Q: What chemical problem does this site pose?

A: On this target, a DUF3455 domain-containing protein from Pseudomonadota, strands and loops mix aromatic rings, prolines and polar groups. A binder has to cover the nonpolar surface while replacing the hydrogen bonds that the polar groups make with water. All structures and outcomes here are computed by a prediction model, not measured.

Q: The target sequence is MDTHSPSFSQDSLPDSVKVPAGHKVAMETVGMGEITYECKDKANAPGTVEWTFIGPKAALKDRSGKQVGTYYGPPATWEAKDGSKLTGTQQAIAPSGPGNLPFQLVKANPATGTGAMSGVAYIQRVALTGGVAPKSPCAAETRGRRDTVAYQADYIFWKAE

The starting minibinder, 63 residues long, is QLNLTPEQRRAYRYLKRAKIERGKLTENEKKIARKYFGELDSFYNSLGFYYDKDKGEFYDLIK

Predicted complex (target, then binder):
């Protein structure tokens, strides 16, 4: 008999991205989508271009694969299907592997709307694949070009106990 | 651009410290930001903020 367990464990994560004691997992999601980058001039170095992060667009799915929300920005916004939303403040990141976005701990701002996001205190990004800047060249002749990269990450929502 | 007046340079350092220490700006710090930098997204992004000009709100620039 195989029963689905909601018992995500953060024990293997770097300490810097762990949610503080006194919190429990309220919701586990798999974020699947893309990050948009634009080849733009660096703010402090005119004439030098770089792939500049623009924002995410991802479906948030539960462990059964049912979509339960979206993640998009800017500003970075986690929105549940019921319309409740979070923004947040990044607390820490840590390397998760080459080519992948970092592990990330976000302290949630108070949710807007009442629903699944109400009372969420932290959003934790783990289990990452991809999402870093495109490998294609960003040079003066491609200024203004946008490109997207696929990524997947688990987003774990934590509430105070 | 790094061609800031002395007043703008002091404001930039003050706001940068606020971002590092708290990750957010107080209402007075938002007034200071808008006074010295207006709606210039590049300055706010370099401080680690996304500025929503329609709402007048600062959000952490989360990547």
């Amino acid at each position: 008999m195989d029963t689905h367990s909601p018992s995500f464990s953060q024990d293997s994560l770097p300490d810097s991205v762990k949610v503080p004691a006194g919190h429990k997992v309220a919701m586990e999601t798999v974020g699947m989508g893309e990050i948009t980058y634009e080849c733009k001039d660096k703010a402090n170095a005119p004439g030098t271009v770089e792939w500049t992060f623009i924002g995410p667009k991802a479906a948030l799915k539960d462990r059964s694969g049912k979509q339960v929300g979206t993640y998009y920005g800017p500003p970075a916004t986690w929105e549940a299907k019921d319309g409740s939303k979070l923004t947040g403040t990044q607390q820490a990141i840590a390397p998760s592997g080459p080519g992948n976005l970092p592990f990330q701990l976000v302290k949630a701002n108070p949710a807007t709307g009442t629903g699944a996001m109400s009372g969420v205190a932290y959003i934790q990004r783990v289990a990452l694949t991809g999402g870093v800047a495109p490998k294609s060249p960003c040079a003066a002749e491609t200024r203004g070009r946008r490109d997207t990269v696929a990524y997947q990450a688990d987003y774990i929502f934590w509430k105070a106990e | 651009q790094l061609n800031l007046t002395p007043e703008q340079r002091r404001a930039y350092r003050y706001l940068k410290r606020a971002k590092i220490e708290r990750g957010k700006l107080t209402e007075n710090e938002k007034k200071i930001a808008r006074k010295y930098f207006g709606e210039l997204d590049s300055f706010y992004n370099s401080l680690g903020f996304y500025y929503d000009k329609d709402k007048g709100e600062f959000y952490d620039l989360i990547k």

Where do they meet?

A: The binder's Tyr50 lies against target Pro74 and Pro75, and its Tyr59 against target Pro75 and Thr87. Binder Asp60, Ile62 and Lys63 add further packing and hydrogen bonds at the C-terminus.

Q: The first step makes the binder substitutions K24Q/N45R. Neither old residue has a steady partner on the target. What happens?

A: The variant is predicted to bind more tightly and becomes the best design so far. Arg45 hydrogen-bonds to the backbone of target Phe53, while Gln24 has no regular contact. Binder Asp41 gains a salt bridge to target Lys40, and binder Ser42 meets target Ala43. Arginine's reach may explain the gain, though neither substitution is tested alone.

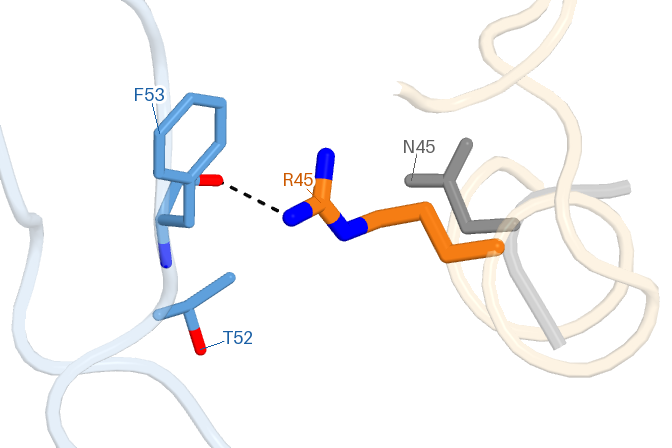
N45R is shown near target Thr52 and Phe53, with the old side chain gray, the new one orange and target residues blue. Dashes in these pictures mark polar contacts in a single prediction; the text counts only contacts that most of the models share.

Q: What about G23H/D41G? Gly23 grazes target Thr89, and Asp41 makes that salt bridge.

A: This is a poorer predicted binder, so it is dropped. His23 still only grazes Thr89, and the salt bridge disappears, although binder Arg22 gains contact with target Gln91. The lost charge or glycine's tendency to loosen a helix could be responsible.

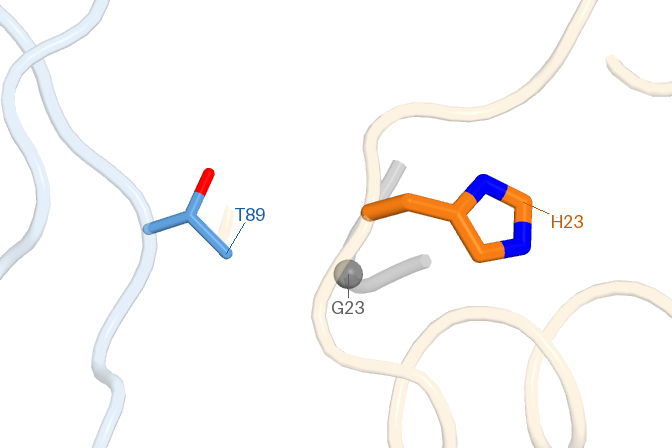
G23H is shown beside target Thr89.

Q: In L40N/Y50D, loop residue Leu40 has no steady contact, while Tyr50 rests on the two target prolines. How does that fare?

A: It is predicted to be helpful, and both substitutions are kept. Asp50 still meets both prolines, and Asn40 finds no partner. Binder Arg45 adds a hydrogen bond to the backbone of target Ile54, and binder Leu61 meets target Phe53. The contacts of binder Asp41 and Ser42 go, so the salt bridge looks dispensable. A smaller residue at 50 may let the binder settle differently.

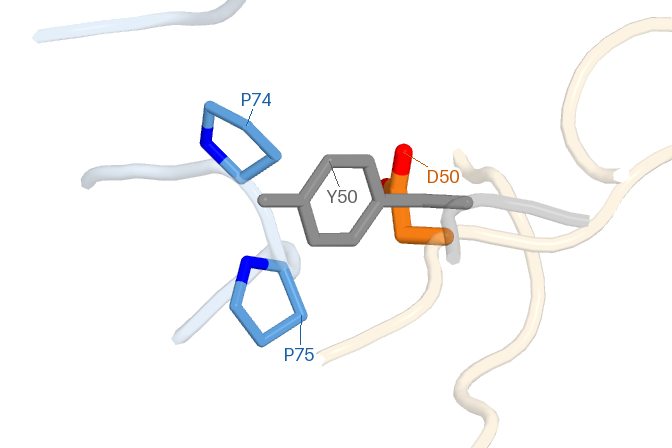
Y50D is shown against target Pro74 and Pro75.

Q: And Q1N/Q24Y? Gln1 has no lasting contact, and Gln24 now brushes target Thr89.

A: Predicted binding is weaker, and neither is kept. Asn1 just reaches target Ala43, while Tyr24 has no steady partner. Such marginal contacts do little to explain the result.

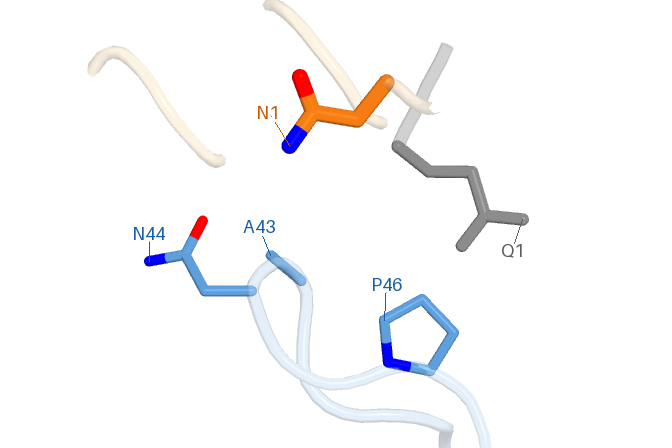
Q1N is shown near target Ala43, Asn44 and Pro46.

Q: S46K/Y59A replaces Ser46, which skims target Ala43, and Tyr59, which covers target Pro75 and Thr87. What follows?

A: By the model, this variant is far less likely to bind, and it is discarded. It has no reliable placement on the target, so new contacts cannot be read. Alanine's methyl group probably cannot replace the ring's packing, but Lys46 may contribute too.

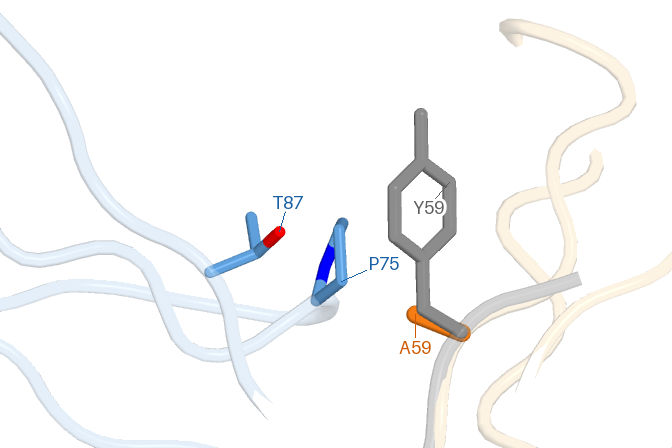
Y59A is shown with target Pro75 and Thr87.

Q: What does D50Y/K63F do? Asp50 sits on the target prolines. Lys63 lies against target Phe53, and its backbone hydrogen-bonds to target Gln104 and Arg125.

A: The pair is predicted to be very harmful and is dropped. Tyr50 meets both prolines, while Phe63 keeps lysine's contacts and adds target Tyr37 and Leu101. The binder regains its Asp41 salt bridge, but its Arg45 loses target Ile54 and its Leu61 loses target Phe53. Restoring tyrosine may undo the earlier fit, or phenylalanine may suit the terminus poorly despite touching more.

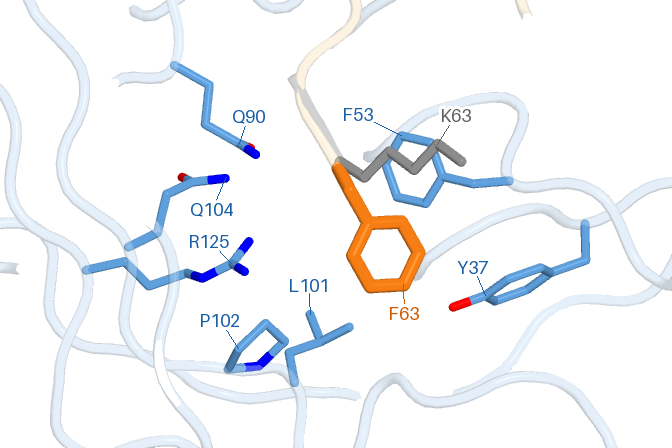
K63F is shown among target residues including Tyr37, Phe53, Leu101, Gln104 and Arg125.

Q: Y59R/D60E alters neighbors on the second strand. Tyr59 covers target Pro75 and Thr87, and Asp60 touches target Thr89 and bonds to the backbone of target Gln90. What is the outcome?

A: It is a much poorer predicted binder and is set aside. The model cannot place it with confidence. A flexible, charged arginine may be a poor stand-in for a flat ring against proline, and glutamate may be too long for its position.

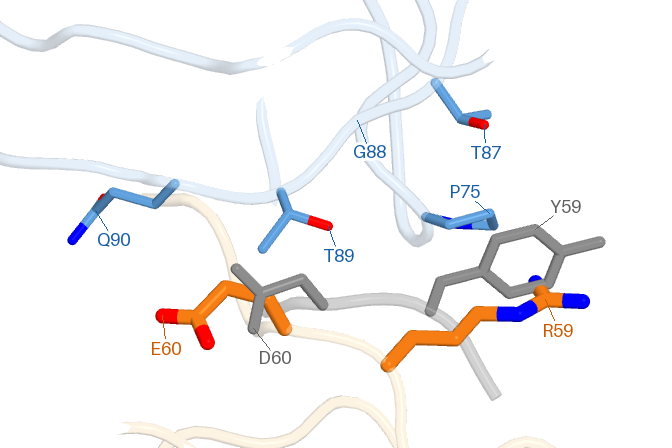
Y59R and D60E are shown with target Pro75, Thr87, Gly88, Thr89 and Gln90.

Q: What about R45Q/S46K, on the third helix? Arg45 bonds to the backbone of target Phe53 and Ile54, and Ser46 skims target Ala43.

A: Binding is predicted to be far weaker, so neither stays. Gln45 keeps only the Phe53 bond, and Lys46 lies against target Ala43 and Asn44. Binder Asp50 loses target Pro75, and binder Tyr59 loses target Thr87, which suggests a shifted interface. Both variants with Lys46 fare badly, but neither isolates it.

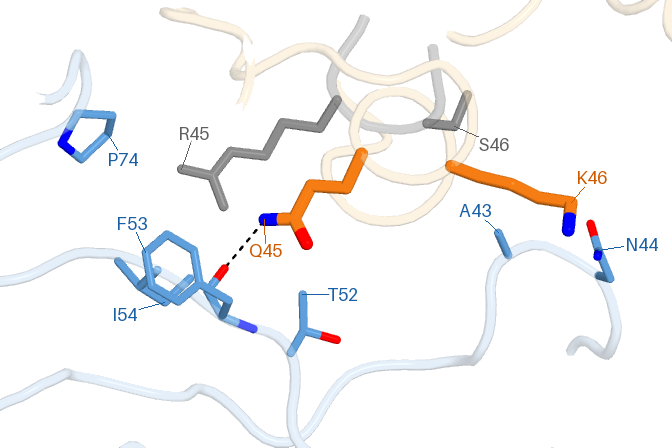
R45Q and S46K are shown near target residues including Ala43, Asn44, Phe53 and Ile54.

Q: Y59I/I62Q changes the ring over target Pro75 and Thr87, along with Ile62, which nestles among target Ala76, Trp78, Gly88, Thr89 and Val106. How does it do?

A: The model makes it much less likely to bind, and it is rejected. No dependable bound arrangement emerges. Putting a polar amide into a largely nonpolar pocket is probably costly, as may be losing the ring.

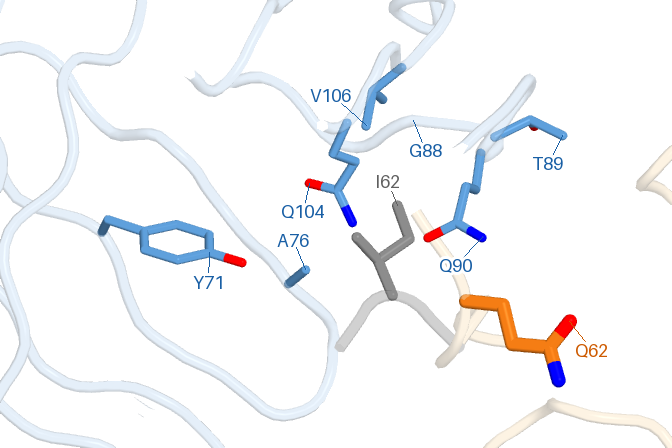
I62Q, laid onto the earlier design's pose, is shown among target residues including Tyr71, Ala76 and Val106.

Q: And G23Y/I62L, with Gly23 grazing target Thr89 and Ile62 in that same pocket?

A: It is predicted to bind more weakly and is not kept. Tyr23 rests on Thr89. Leu62 retains target Ala76, Trp78 and Val106, but trades Gly88 and Thr89 for Gln90. Leucine branches farther from the backbone than isoleucine, so shape may matter here, though Tyr23 could also carry the cost.

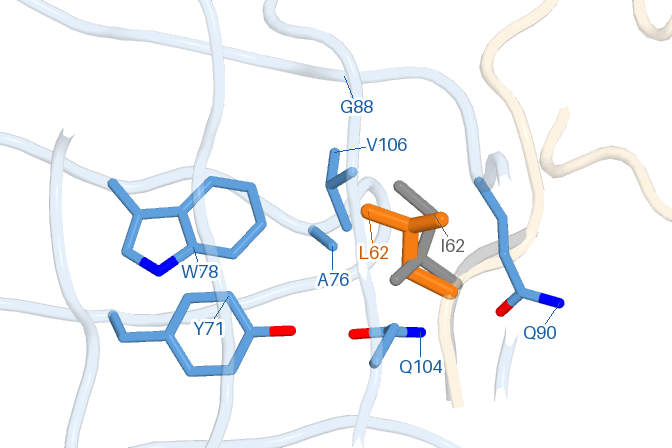
I62L is shown among target residues including Ala76, Trp78, Gln90 and Val106.

Q: Y14A/E39D changes Tyr14 in the first helix and Glu39 in a loop, neither in steady contact with the target. What happens?

A: The result is a better predicted binder and becomes the best design so far. Neither new residue has a steady target partner, so their contacts do not explain the gain.

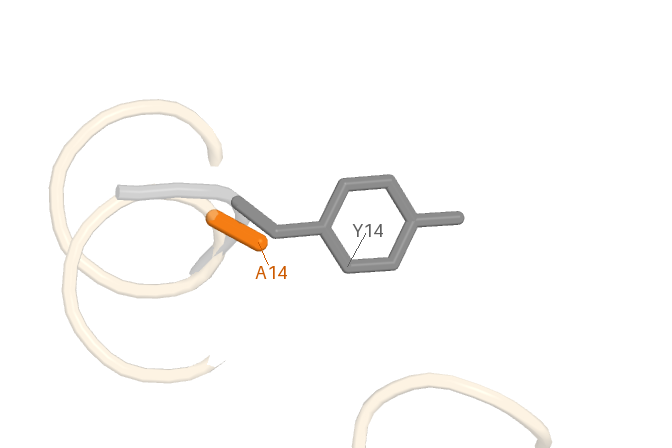
Y14A is shown with no target residue close enough to draw.

Q: What of Q24K/R45K? In this design Gln24 hydrogen-bonds to target Thr89 and Asn109, and Arg45 leans on target Ile54 as well as bonding to the target's backbone.

A: This is predicted to be harmful, so Gln24 and Arg45 stay. Both lysines only brush the target. Binder Asp50 also loses target Pro75, and binder Ile62 loses target Thr89. Lysine's amine probably cannot reproduce the bonding geometry of an amide or a guanidinium group.

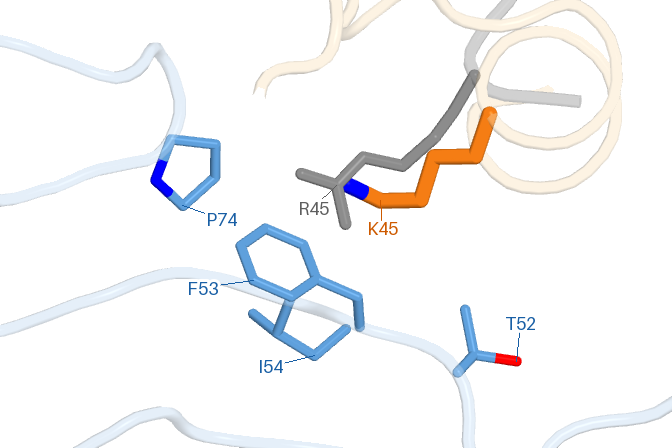
R45K is shown with target Thr52, Phe53, Ile54 and Pro74.

Q: D60E/K63R keeps both charges. Asp60 contacts target Thr89 and Gln90, and Lys63 contacts target Phe53, Gln104 and Arg125. How does it compare?

A: It is predicted to bind far more weakly and is dropped. The new residues keep those contacts, but binder Gln24 loses its bond to target Asn109, and binder Ile62 loses target Trp78. The longer side chains may hold their partners at the expense of the surrounding fit.

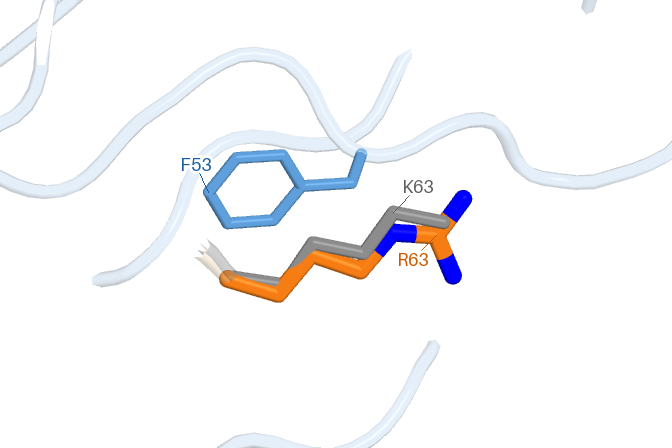
K63R is shown beside target Phe53.

Q: What happens with G23H/Y59D, where Gly23 grazes target Thr89 and Tyr59 covers target Pro75 and Thr87?

A: This is a far poorer predicted binder, and it is discarded. Its position on the target is uncertain, as with every replacement of Tyr59. That pattern suggests the ring matters, although each case includes a second substitution.

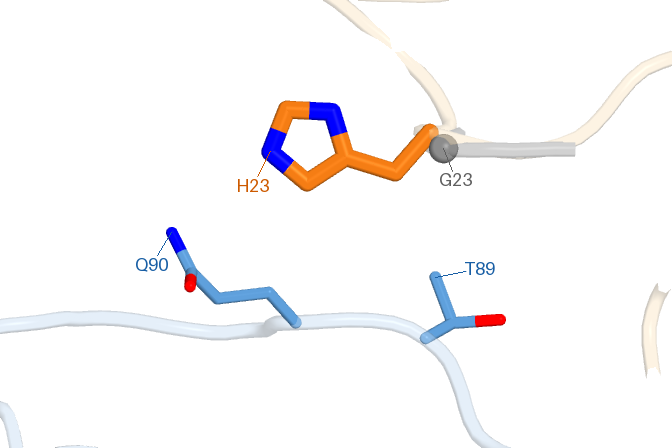
G23H, laid onto the earlier design's pose, is shown near target Thr89 and Gln90.

Q: And D50E/I62M? Asp50 meets both target prolines, and Ile62 occupies the pocket by target Trp78.

A: The prediction is that it is strongly harmful, so neither is kept. Glu50 touches only Pro74, and Met62 exchanges target Thr89 for Gln90. Binder Arg45 loses target Ile54, and binder Gln24 no longer packs against target Thr89. Extra length at either position may nudge the binder out of place.

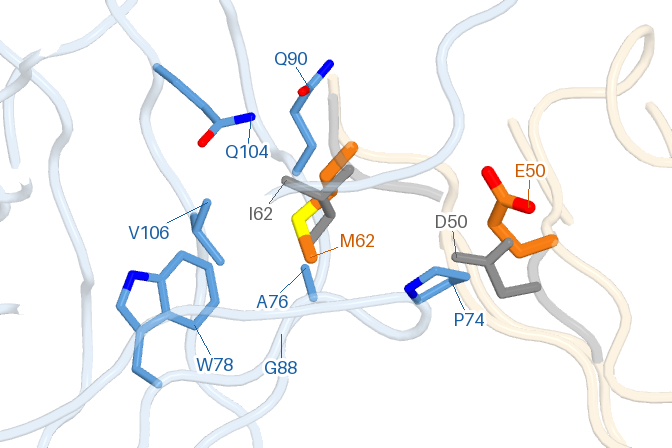
I62M and D50E are shown with target residues including Pro74, Ala76, Trp78 and Val106.

Q: Q24N/R45Y changes Gln24, bonded to target Thr89 and Asn109, and Arg45, bonded to target Phe53 and Ile54. What is the result?

A: By the model it is less likely to bind, and it is set aside. Asn24 scarcely reaches Thr89, which binder Ile62 also loses. Tyr45 rests on target Thr52 and bonds to Phe53 but not Ile54. Asparagine may be too short, and tyrosine's hydroxyl may be unable to bridge the two backbone sites.

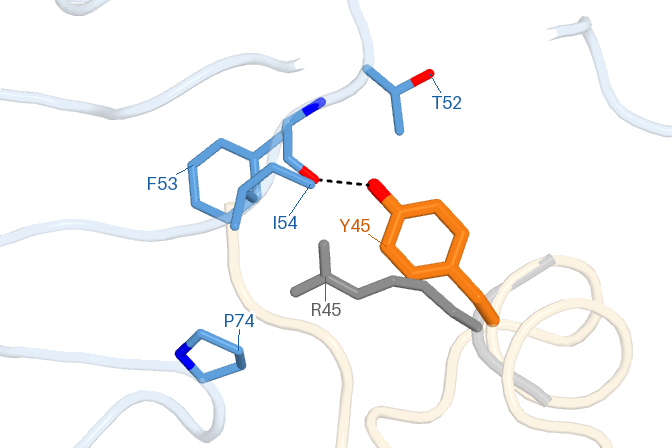
R45Y is shown with target Thr52, Phe53, Ile54 and Pro74.

Q: Which design is best overall?

A: The one carrying Y14A/K24Q/E39D/L40N/N45R/Y50D. It is a far better predicted binder than the start, with a confidently modelled interface. Its sequence is QLNLTPEQRRAYRALKRAKIERGQLTENEKKIARKYFGDNDSFYRSLGFDYDKDKGEFYDLIK

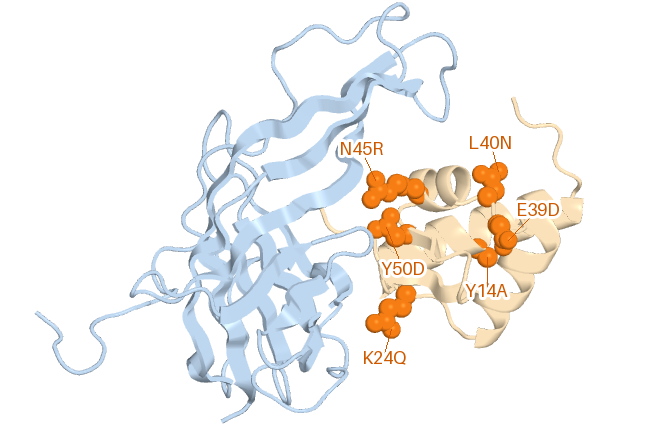
The whole final complex is shown with the target pale blue, the binder pale orange and side chains that differ from the start as orange spheres.

Q: So what does this target want from a binder?

A: The predictions favor a compact C-terminal anchor. Binder Tyr59 lays a ring over target Pro75 and Thr87, and the short Asp60 bonds to the backbone of target Gln90. Binder Ile62 fits a branched, nonpolar side chain against target Ala76, Trp78 and Val106. Binder Leu61 and Lys63 cover target Phe53, with the lysine's backbone bonding to target Gln104 and Arg125.

Around that anchor, they favor binder Arg45 to bridge the backbone of target Phe53 and Ile54, Gln24 to reach target Thr89 and Asn109, and a small Asp50 by the target prolines.

They disfavor removing the binder's ring at 59, reshaping 62 or making it polar, enlarging 23, 46, 50, 60 or 63, and replacing Gln24 or Arg45 even with close relatives. Because the substitutions come in pairs, each preference is an inference, but together they suggest that matching charge or hydrophobicity is not enough here without matching length and shape.